Student: The target is a winged helix family transcriptional regulator from Chloroflexota, and the binder is a nanobody, with both chains numbered sequentially.
Target sequence: MPAGDLLIDVDAHRVEVRGPSSLPSQTVHLTPTEFGLLQALAEHRGHALTRLEMIEQGLGYSYEGIERTVDSHIRNLRRKLAEAGASADLIETVFGVGYRLAEGGDS
Starting nanobody: QVQLVESGGGLVQAGDSLRLSCAASGRTFNLLRMGWFRQAPGKERERVASIGLLNGITDYADSVKGRFTISRDNAKRTLYLQMNTLKPEDTAVYYCAARRTIDDTYWGQGTQVTVSS

Computed backbone of the complex, before any changes:
């Protein structure tokens, strides 16, 4: 697992960012919406999702927000992951499509 | 490697309930979805229910909505399928499935459920 990649412990309902080999992983505190978006992106890791797909796959049909608010939640998710040591490129904007969780790097 | 072991199958009468269990072991971090599938004799395997492990969102086949409930016990790393009001049409081998991504799915060996009228 490369430094800066995600460790998702669904049993503990916890997300961490892997630290460098001499440093511990950092826990990321996410809102329910951020967990939902991460579910969709991580399940489809390496594949671009439209904002509508992220709502449907990650937040469900009970989500009342508009597609544009997805951008605000992604910005917050990116910020939280970066504060924990994730790569700036971990969540990619795919111009004209939406977003993608980048494939993991070398371990 | 992820290992999935189903249990709880058996022979019951129409109207009865059963609870299936699926214990997950091995390298279980980064699993994002688990579910139940079933295959009746002469039919293709079909999805019964699934649950996103990070978002908790459940999805059910129309034929089981209102009768079956999928859930997960985080502490035991165990997935459940509560099957109420069983019908002969529910007779099948039930399989537990788990995945990290849409491209990477692990399967159990299955447990037989037989519902007699």
């Amino acid at each position: 697992m490369p430094a800066g990649d995600l460790l998702i412990d669904v049993d503990a309902h916890r997300v961490e960012v892997r630290g460098p080999s001499s440093l511990p992983s950092q826990t990321v505190h996410l809102t329910p919406t951020e967990f939902g978006l991460l579910q969709a992106l991580a399940e489809h890791r390496g594949h671009a999702l439209t904002r509508l797909e992220m709502i449907e796959q990650g937040l469900g049909y009970s989500y009342e927000g508009i597609e544009r608010t997805v951008d605000s939640h992604i910005r917050n998710l990116r910020r939280k992951l970066a504060e924990a040591g994730a790569s700036a490129d971990l969540i990619e904007t795919v111009f004209g499509v939406g977003y993608r969780l980048a494939e993991g790097g070398d371990s | 490697q992820v290992q999935l072991v189903e249990s709880g199958g058996g022979l019951v009468q129409a109207g009865d309930s059963l609870r299936l269990s699926c214990a997950a072991s091995g390298r279980t971090f980064n699993l994002l979805r688990m579910g139940w599938f079933r295959q009746a004799p002469g039919k293709e395997r079909e999805r019964v229910a699934s649950i996103g492990l990070l978002n908790g969102i459940t999805d059910y086949a129309d034929s089981v909505k209102g009768r079956f409930t999928i859930s997960r016990d985080n502490a035991k790393r165990t997935l459940y399928l509560q099957m109420n009001t069983l019908k002969p049409e529910d007779t099948a081998v039930y399989y537990c499935a788990a995945r990290r991504t849409i491209d990477d799915t692990y399967w159990g060996q299955g447990t037989q459920v037989t519902v007699s009228s």
All the structures and binding outcomes we discuss are computed; none has been measured in a laboratory. The first variant changes two CDR1 residues and one in CDR2: Leu32Trp, Arg33Asn and Leu54Arg. How does it fare?

Tutor: Together, Leu32Trp, Arg33Asn and Leu54Arg are predicted to weaken binding greatly, so the start remains the best design so far. In it, Leu32 packs on the target's Ile8, Ala42 and Glu43, Arg33 forms a salt bridge with Glu43, and Leu54 sits against Ile8, Phe35, Leu38 and Gln39. The model finds no dependable placement for the variant. One likely factor is Arg54, which would bring charge to a largely greasy patch, but the three effects can't be separated.

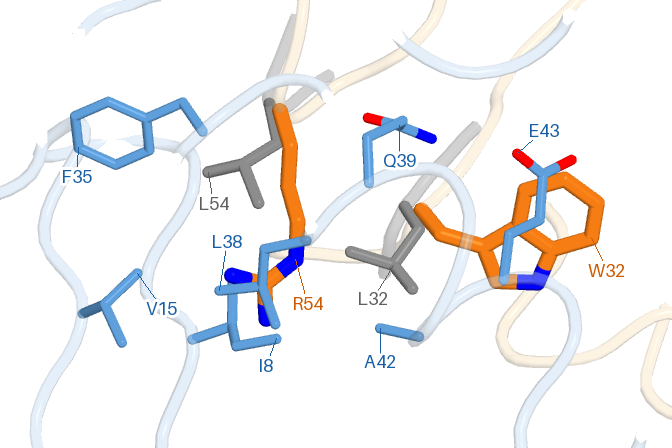
Leu54Arg and Leu32Trp laid onto the earlier design's pose, with old side chains gray, new ones orange, and target residues including Ile8, Phe35 and Glu43 blue. Dashes in these pictures mark polar contacts in a single prediction; a bond that most other predictions lack is treated as absent in the text.

Student: Next is a single CDR1 substitution that keeps the positive charge: Arg33Lys. What happens?

Tutor: Arg33Lys ranks far worse and is not kept. Arg33 packs on the target's Glu43 and pairs with its negative charge. Lysine could in principle do the same, yet no trustworthy pose emerges. Perhaps charge alone is not enough here, and arginine's broader head group matters too.

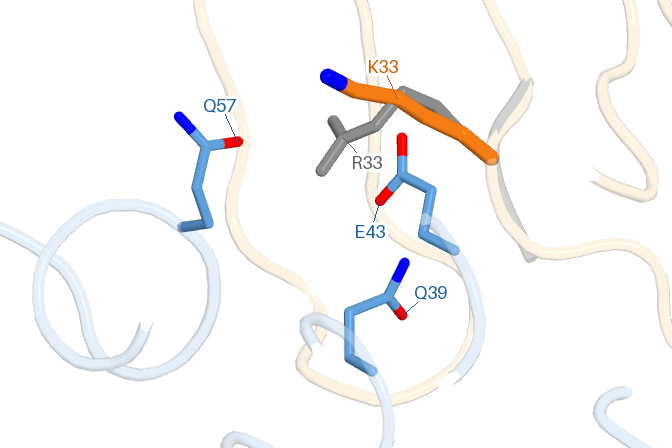
Arg33Lys laid onto the earlier design's pose, near the target's Gln39, Glu43 and Gln57.

Student: Now three neighbors in CDR2 change at once: Gly52Asp, Leu53Val and Leu54Pro.

Tutor: With Gly52Asp, Leu53Val and Leu54Pro, computed binding goes down sharply, and the start stays in place. Gly52 only grazes the target's Gln39, whereas Leu53 packs on Val10 and Leu54 fills the patch around Ile8, Phe35 and Leu38. The backbones of both leucines also hydrogen-bond to Gln39. Proline has no backbone NH and stiffens the loop, which may contribute, but the blame can't be divided among the three.

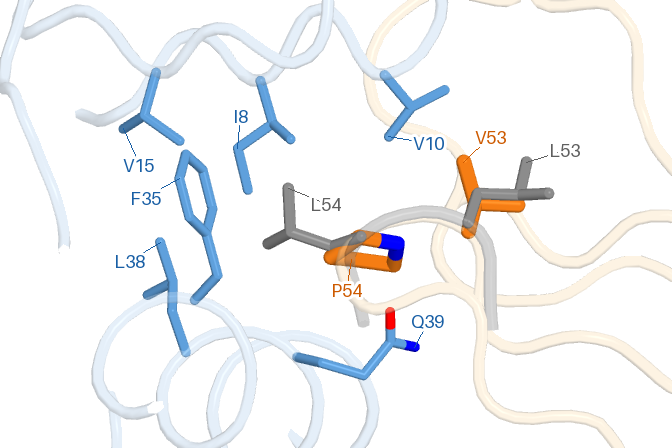
Leu54Pro and Leu53Val laid onto the earlier design's pose, near the target's Val10, Phe35, Leu38 and Gln39.

Student: What if only position 53 is trimmed, with Leu53Ala?

Tutor: Leu53Ala is predicted to destabilize the complex severely, so Leu53 stays. Its side chain lies against the target's Val10, while its backbone bonds to Gln39. Alanine is probably too small to cover Val10 as well, though the variant's own contacts can't be read with any confidence.

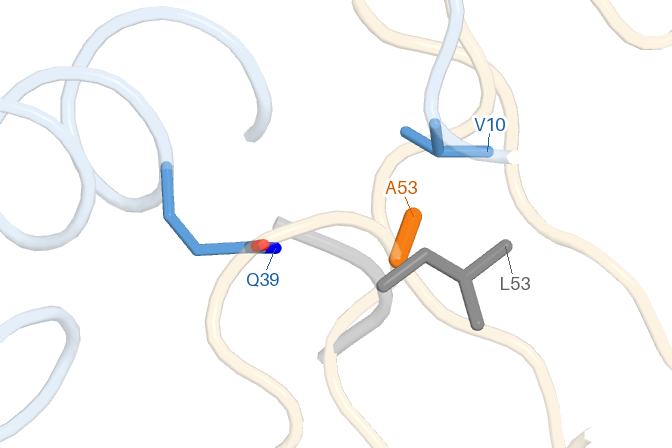
Leu53Ala laid onto the earlier design's pose, near the target's Val10 and Gln39.

Student: Back in CDR1, consider Leu32Phe, one greasy side chain for another.

Tutor: Leu32Phe is expected to be a much weaker binder, and it is dropped. Leu32 nestles against the target's Ile8, Ala42 and Glu43, with a backbone hydrogen bond to Gln39. Phenylalanine is just as greasy but bulkier, so a lack of room is a reasonable guess. The modelled pose is too uncertain to confirm it.

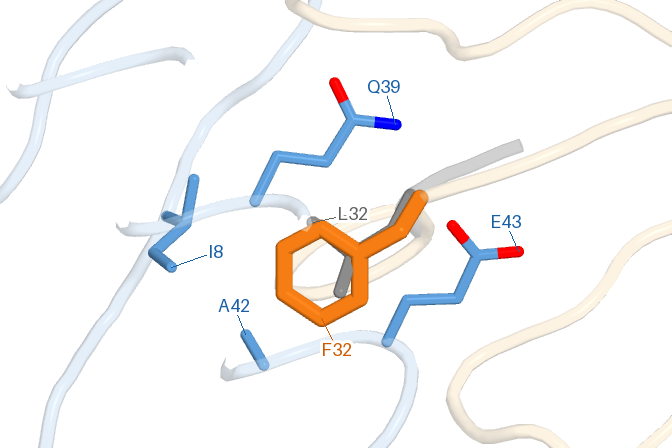
Leu32Phe near the target's Ile8, Gln39, Ala42 and Glu43.

Student: And Asn55Tyr, in CDR2?

Tutor: Asn55Tyr ranks far below the best design so far, so Asn55 remains. That asparagine works twice: its backbone bonds to the target's Gln39, and its side chain bonds to the backbone of Gln57 and Gly58. Tyrosine is far larger and lacks the amide group, which probably costs those side-chain bonds.

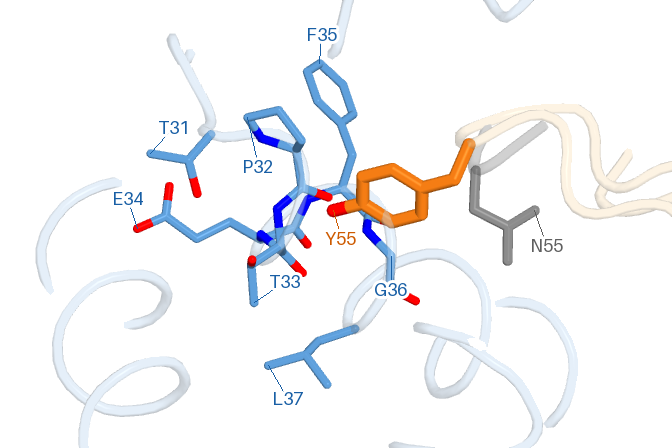
Asn55Tyr laid onto the earlier design's pose, near the target's Pro32, Glu34, Phe35 and Gly36.

Student: Position 52 has come up only in a group. What does Gly52Asn do alone?

Tutor: Gly52Asn is predicted to weaken binding by a wide margin and is not carried forward. The contacts explain little, since Gly52 merely touches the target's Gln39. Glycine has no side chain, so perhaps the loop has little space for one here.

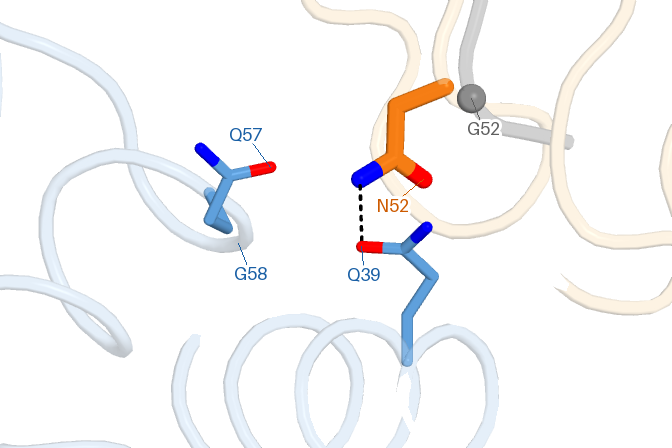
Gly52Asn near the target's Gln39, Gln57 and Gly58.

Student: Then how about a long, charged side chain there, Gly52Arg?

Tutor: Gly52Arg also ranks far worse, leaving the best design so far unchanged. Again there is no reliable placement, and again only a light touch on the target's Gln39 to lose. The result fits the same tentative idea of limited room at this position.

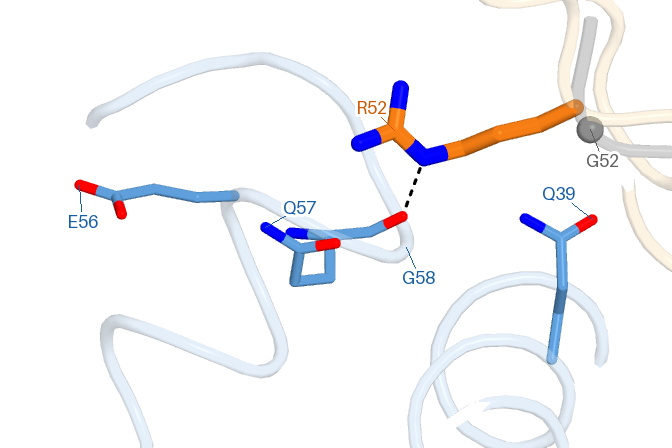
Gly52Arg near the target's Gln39, Glu56, Gln57 and Gly58.

Student: The next variant combines Gly52His, Leu54Ile and Asn55Lys, all in CDR2.

Tutor: The trio of Gly52His, Leu54Ile and Asn55Lys is predicted to destabilize the complex strongly, and none of it is kept. It disturbs Leu54's greasy contacts with the target's Ile8, Phe35 and Leu38 as well as Asn55's bonds to Gln57 and Gly58. With no dependable pose, the contacts can't say which substitution does the harm.

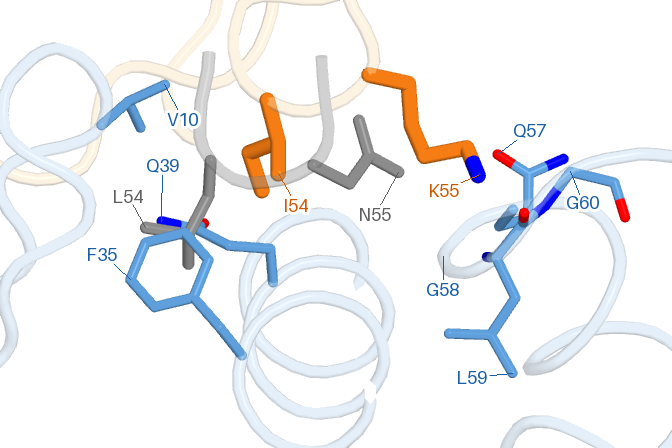
Leu54Ile and Asn55Lys near the target's Phe35, Gln39, Gln57 and Gly58.

Student: In CDR1, Phe29Ile replaces an aromatic ring with a smaller, branched side chain. Does that matter?

Tutor: Phe29Ile is predicted to strengthen binding, and it becomes part of the best design so far. Phe29 packs on the target's Leu7 alone; Ile29 packs on Leu7, Ile8 and Asp9. The more compact side chain may simply fit more closely along this strand.

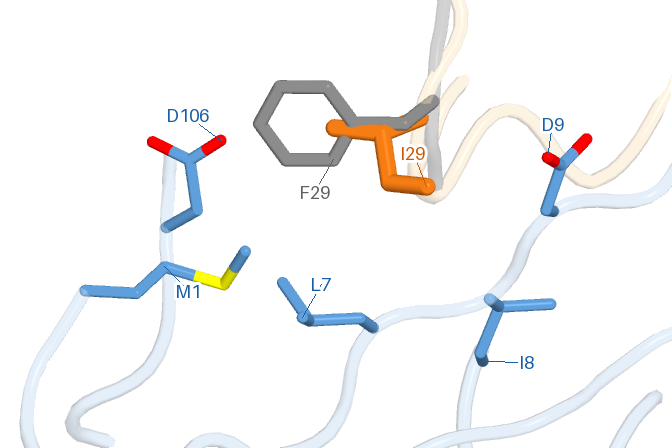
Phe29Ile near the target's Leu7, Ile8 and Asp9.

Student: Starting from that design, what do Ile29Leu, Gly52Glu and Asn55Lys do together?

Tutor: Ile29Leu, Gly52Glu and Asn55Lys together rank far worse, so Ile29, Gly52 and Asn55 all stay. At stake are Ile29's packing on the target's Leu7, Ile8 and Asp9, and Asn55's bonds to Gln57 and Gly58. Lysine lacks asparagine's amide, a possible cause, but nothing here isolates one substitution.

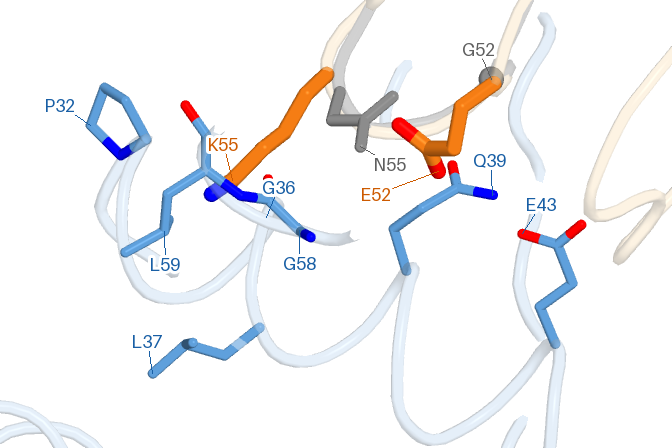
Asn55Lys and Gly52Glu laid onto the earlier design's pose, near the target's Gly36, Gln39, Gly58 and Leu59.

Student: Moving to CDR3, what about Thr101Ile?

Tutor: Thr101Ile is expected to be a weaker binder, and Thr101 is retained. Locally it looks like a gain: threonine only brushes the target's Ala42, Glu43 and Arg45, while isoleucine packs on Ala42 and Arg45. Elsewhere, though, Ile29 loses Ile8, Leu54 loses Leu38, and Asn74 loses Asp11. Perhaps the larger side chain nudges the binder away from its better contacts.

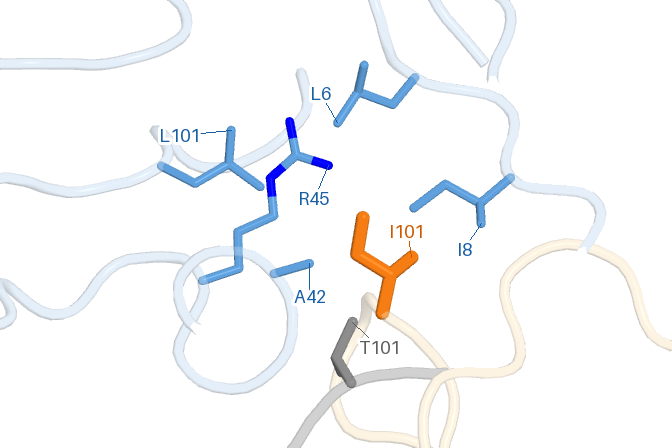
Thr101Ile, with the old binder laid onto the new pose, near the target's Ala42 and Arg45.

Student: Also in CDR3, Asp103Asn removes a negative charge but barely changes the size.

Tutor: With Asp103Asn, computed binding goes down, so Asp103 stays. The aspartate hydrogen-bonds to the target's His47; the asparagine makes no lasting contact. Ile29's packing on Ile8 and the backbone bonds of Asn55 to Gln39 and Ile102 to Glu43 disappear as well. The lost charge may make the partnership with His47 less favorable.

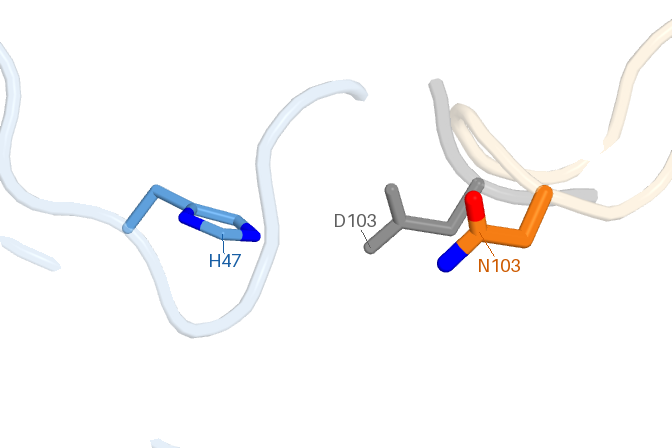
Asp103Asn near the target's His47.

Student: What about Asn55Ser in CDR2 combined with Arg100His and Asp104Glu in CDR3?

Tutor: Asn55Ser, Arg100His and Asp104Glu are jointly predicted to weaken binding greatly, and all three are discarded. Arg100 only skims the target's Ala42 and Glu43, and Asp104 has no steady contact. Asn55 has the most to lose, and serine may be too short to reach Gln57 and Gly58. That remains a suspicion, because the three changes came together.

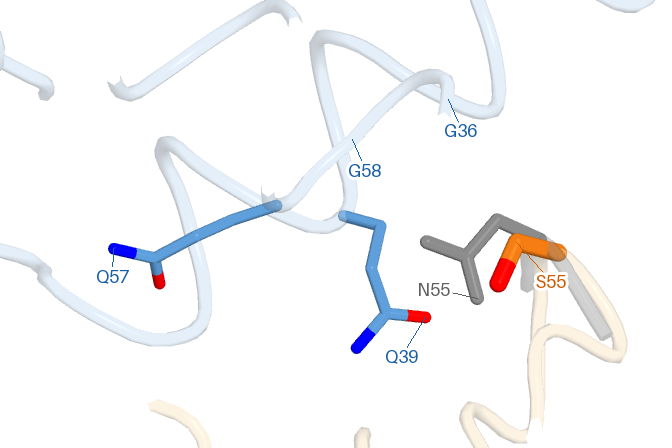
Asn55Ser laid onto the earlier design's pose, near the target's Gln39, Gln57 and Gly58.

Student: Position 32 again, this time with Leu32Ile.

Tutor: Leu32Ile ranks better and joins Ile29 in the best design so far. Ile32 keeps the packing on the target's Ile8, Ala42 and Glu43 and the backbone bond to Gln39, and now packs on Gln39 too. Isoleucine matches leucine in size and greasiness but branches differently, which may suit this spot.

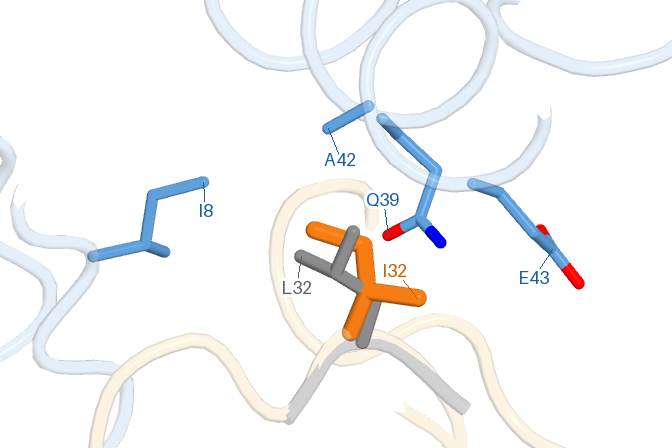
Leu32Ile near the target's Ile8, Gln39, Ala42 and Glu43.

Student: Now one substitution in each CDR: Leu31Val, Leu53Thr and Ile102Gln.

Tutor: The combination of Leu31Val, Leu53Thr and Ile102Gln is predicted to stabilize the complex, and all three are carried forward. Val31 still only brushes the target's Ile8 and Val10, and Thr53 retains both the packing on Val10 and the backbone bond to Gln39. Gln102 gives up Ile102's contacts with Glu43 and His44 for a faint touch on Asp106 and Ser107. Meanwhile the binder's Thr28 gains backbone bonds to Val10 and Asp11, outweighing, it seems, some packing lost by Ile29, Ile32 and Arg99. No single substitution can claim the credit.

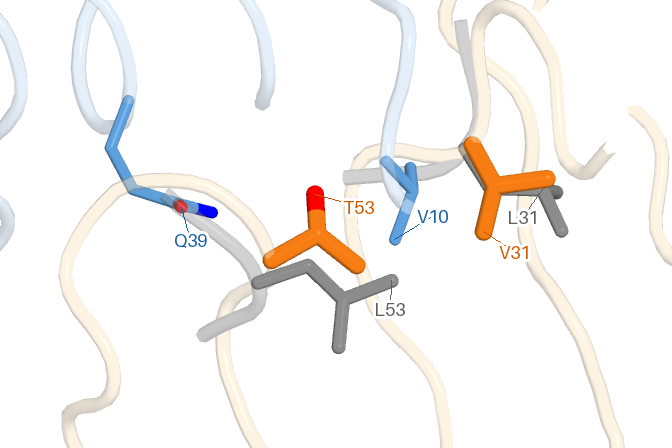
Leu53Thr and Leu31Val near the target's Val10 and Gln39.

Student: From there, what do Asn30Met, Thr53Gly and Leu54Gln do?

Tutor: Asn30Met, Thr53Gly and Leu54Gln together rank far worse, and the best design so far is unchanged. Asn30 packs on the target's Met1 and bonds to Ile8 through both backbone and side chain, Thr53 covers Val10, and Leu54 holds the greasy patch. One plausible problem is Gln54's polar group in that patch, though the shares of blame are unknown.

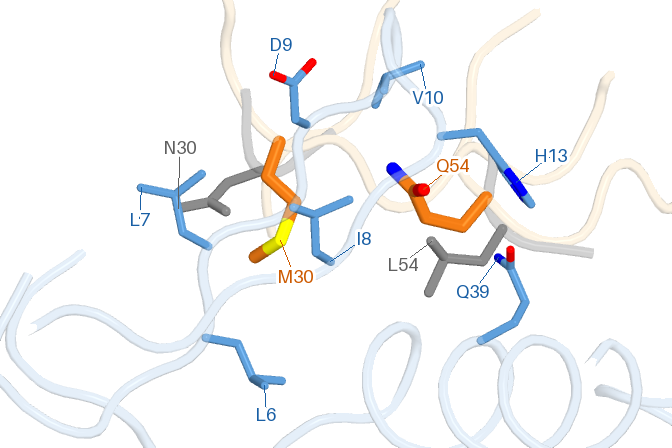
Leu54Gln and Asn30Met laid onto the earlier design's pose, near the target's Leu7, Ile8, Val10 and Gln39.

Student: And Leu54Phe, which keeps position 54 greasy?

Tutor: Leu54Phe is predicted to destabilize the complex by a large margin, so Leu54 stays. Phe54 still packs on the target's Ile8, Phe35 and Gln39 and adds Val10 and His13, but it loses Leu38 and the backbone bond to His13. Thr28 also loses its backbone bonds to Val10 and Asp11. The bulkier ring probably fits only by disturbing its neighbors.

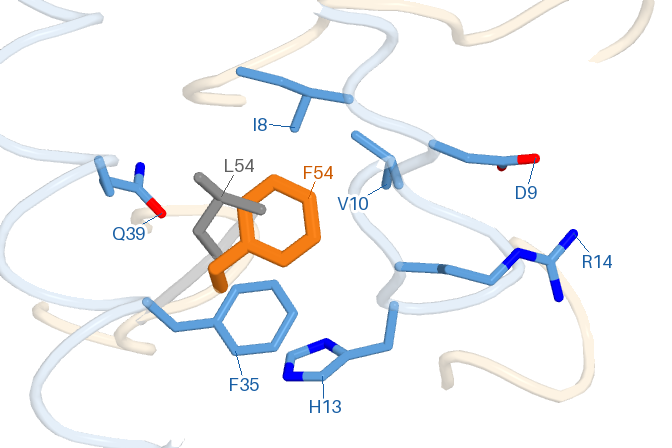
Leu54Phe near the target's Ile8, Val10, His13, Phe35 and Gln39.

Student: So which design finishes on top?

Tutor: The one carrying Phe29Ile, Leu31Val, Leu32Ile, Leu53Thr and Ile102Gln, which is predicted to bind far better than the start.
Final nanobody: QVQLVESGGGLVQAGDSLRLSCAASGRTINVIRMGWFRQAPGKERERVASIGTLNGITDYADSVKGRFTISRDNAKRTLYLQMNTLKPEDTAVYYCAARRTQDDTYWGQGTQVTVSS

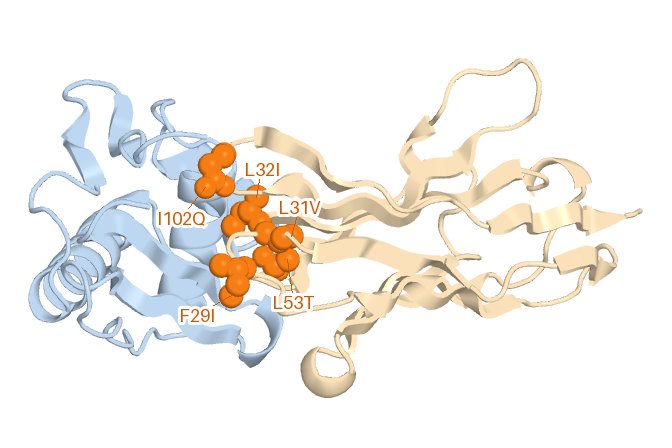
The whole final complex, target pale blue and binder pale orange, with the side chains that differ from the start as orange spheres.

Student: What does this target want from a binder?

Tutor: The predictions favor compact, greasy side chains in the middle and positive charge around them. Position 54 wants leucine against Ile8, Phe35 and Leu38: phenylalanine fails alone, while arginine, proline, isoleucine and glutamine fail only in combinations, so the case against each is weaker. Isoleucine is favored over leucine at 32, where phenylalanine fails, and over phenylalanine at 29.

Position 53 needs enough side chain to cover Val10. Leucine serves and alanine does not; threonine appears in the best design, but arrived with two other changes.

Arginine belongs at 33, facing Glu43, since even lysine fails. In the final model Arg99 also pairs with Glu43, and Arg72 and Arg77 pair with Asp11, though none of these three was varied.

Keep Asn55 for its bonds to Gln57 and Gly58; tyrosine fails alone, lysine and serine only in company. Asn30 makes similar bonds to Ile8, but was tested only within a group. Leave Gly52 bare, as both asparagine and arginine fail there.

In CDR3, avoid Thr101Ile and Asp103Asn, whose predicted penalties are smaller. Above all, avoid bulk at 32 and 54, and don't judge a substitution by its local contacts alone: Ile101 gains packing and still ranks worse. Whether any of these designs really binds is unknown.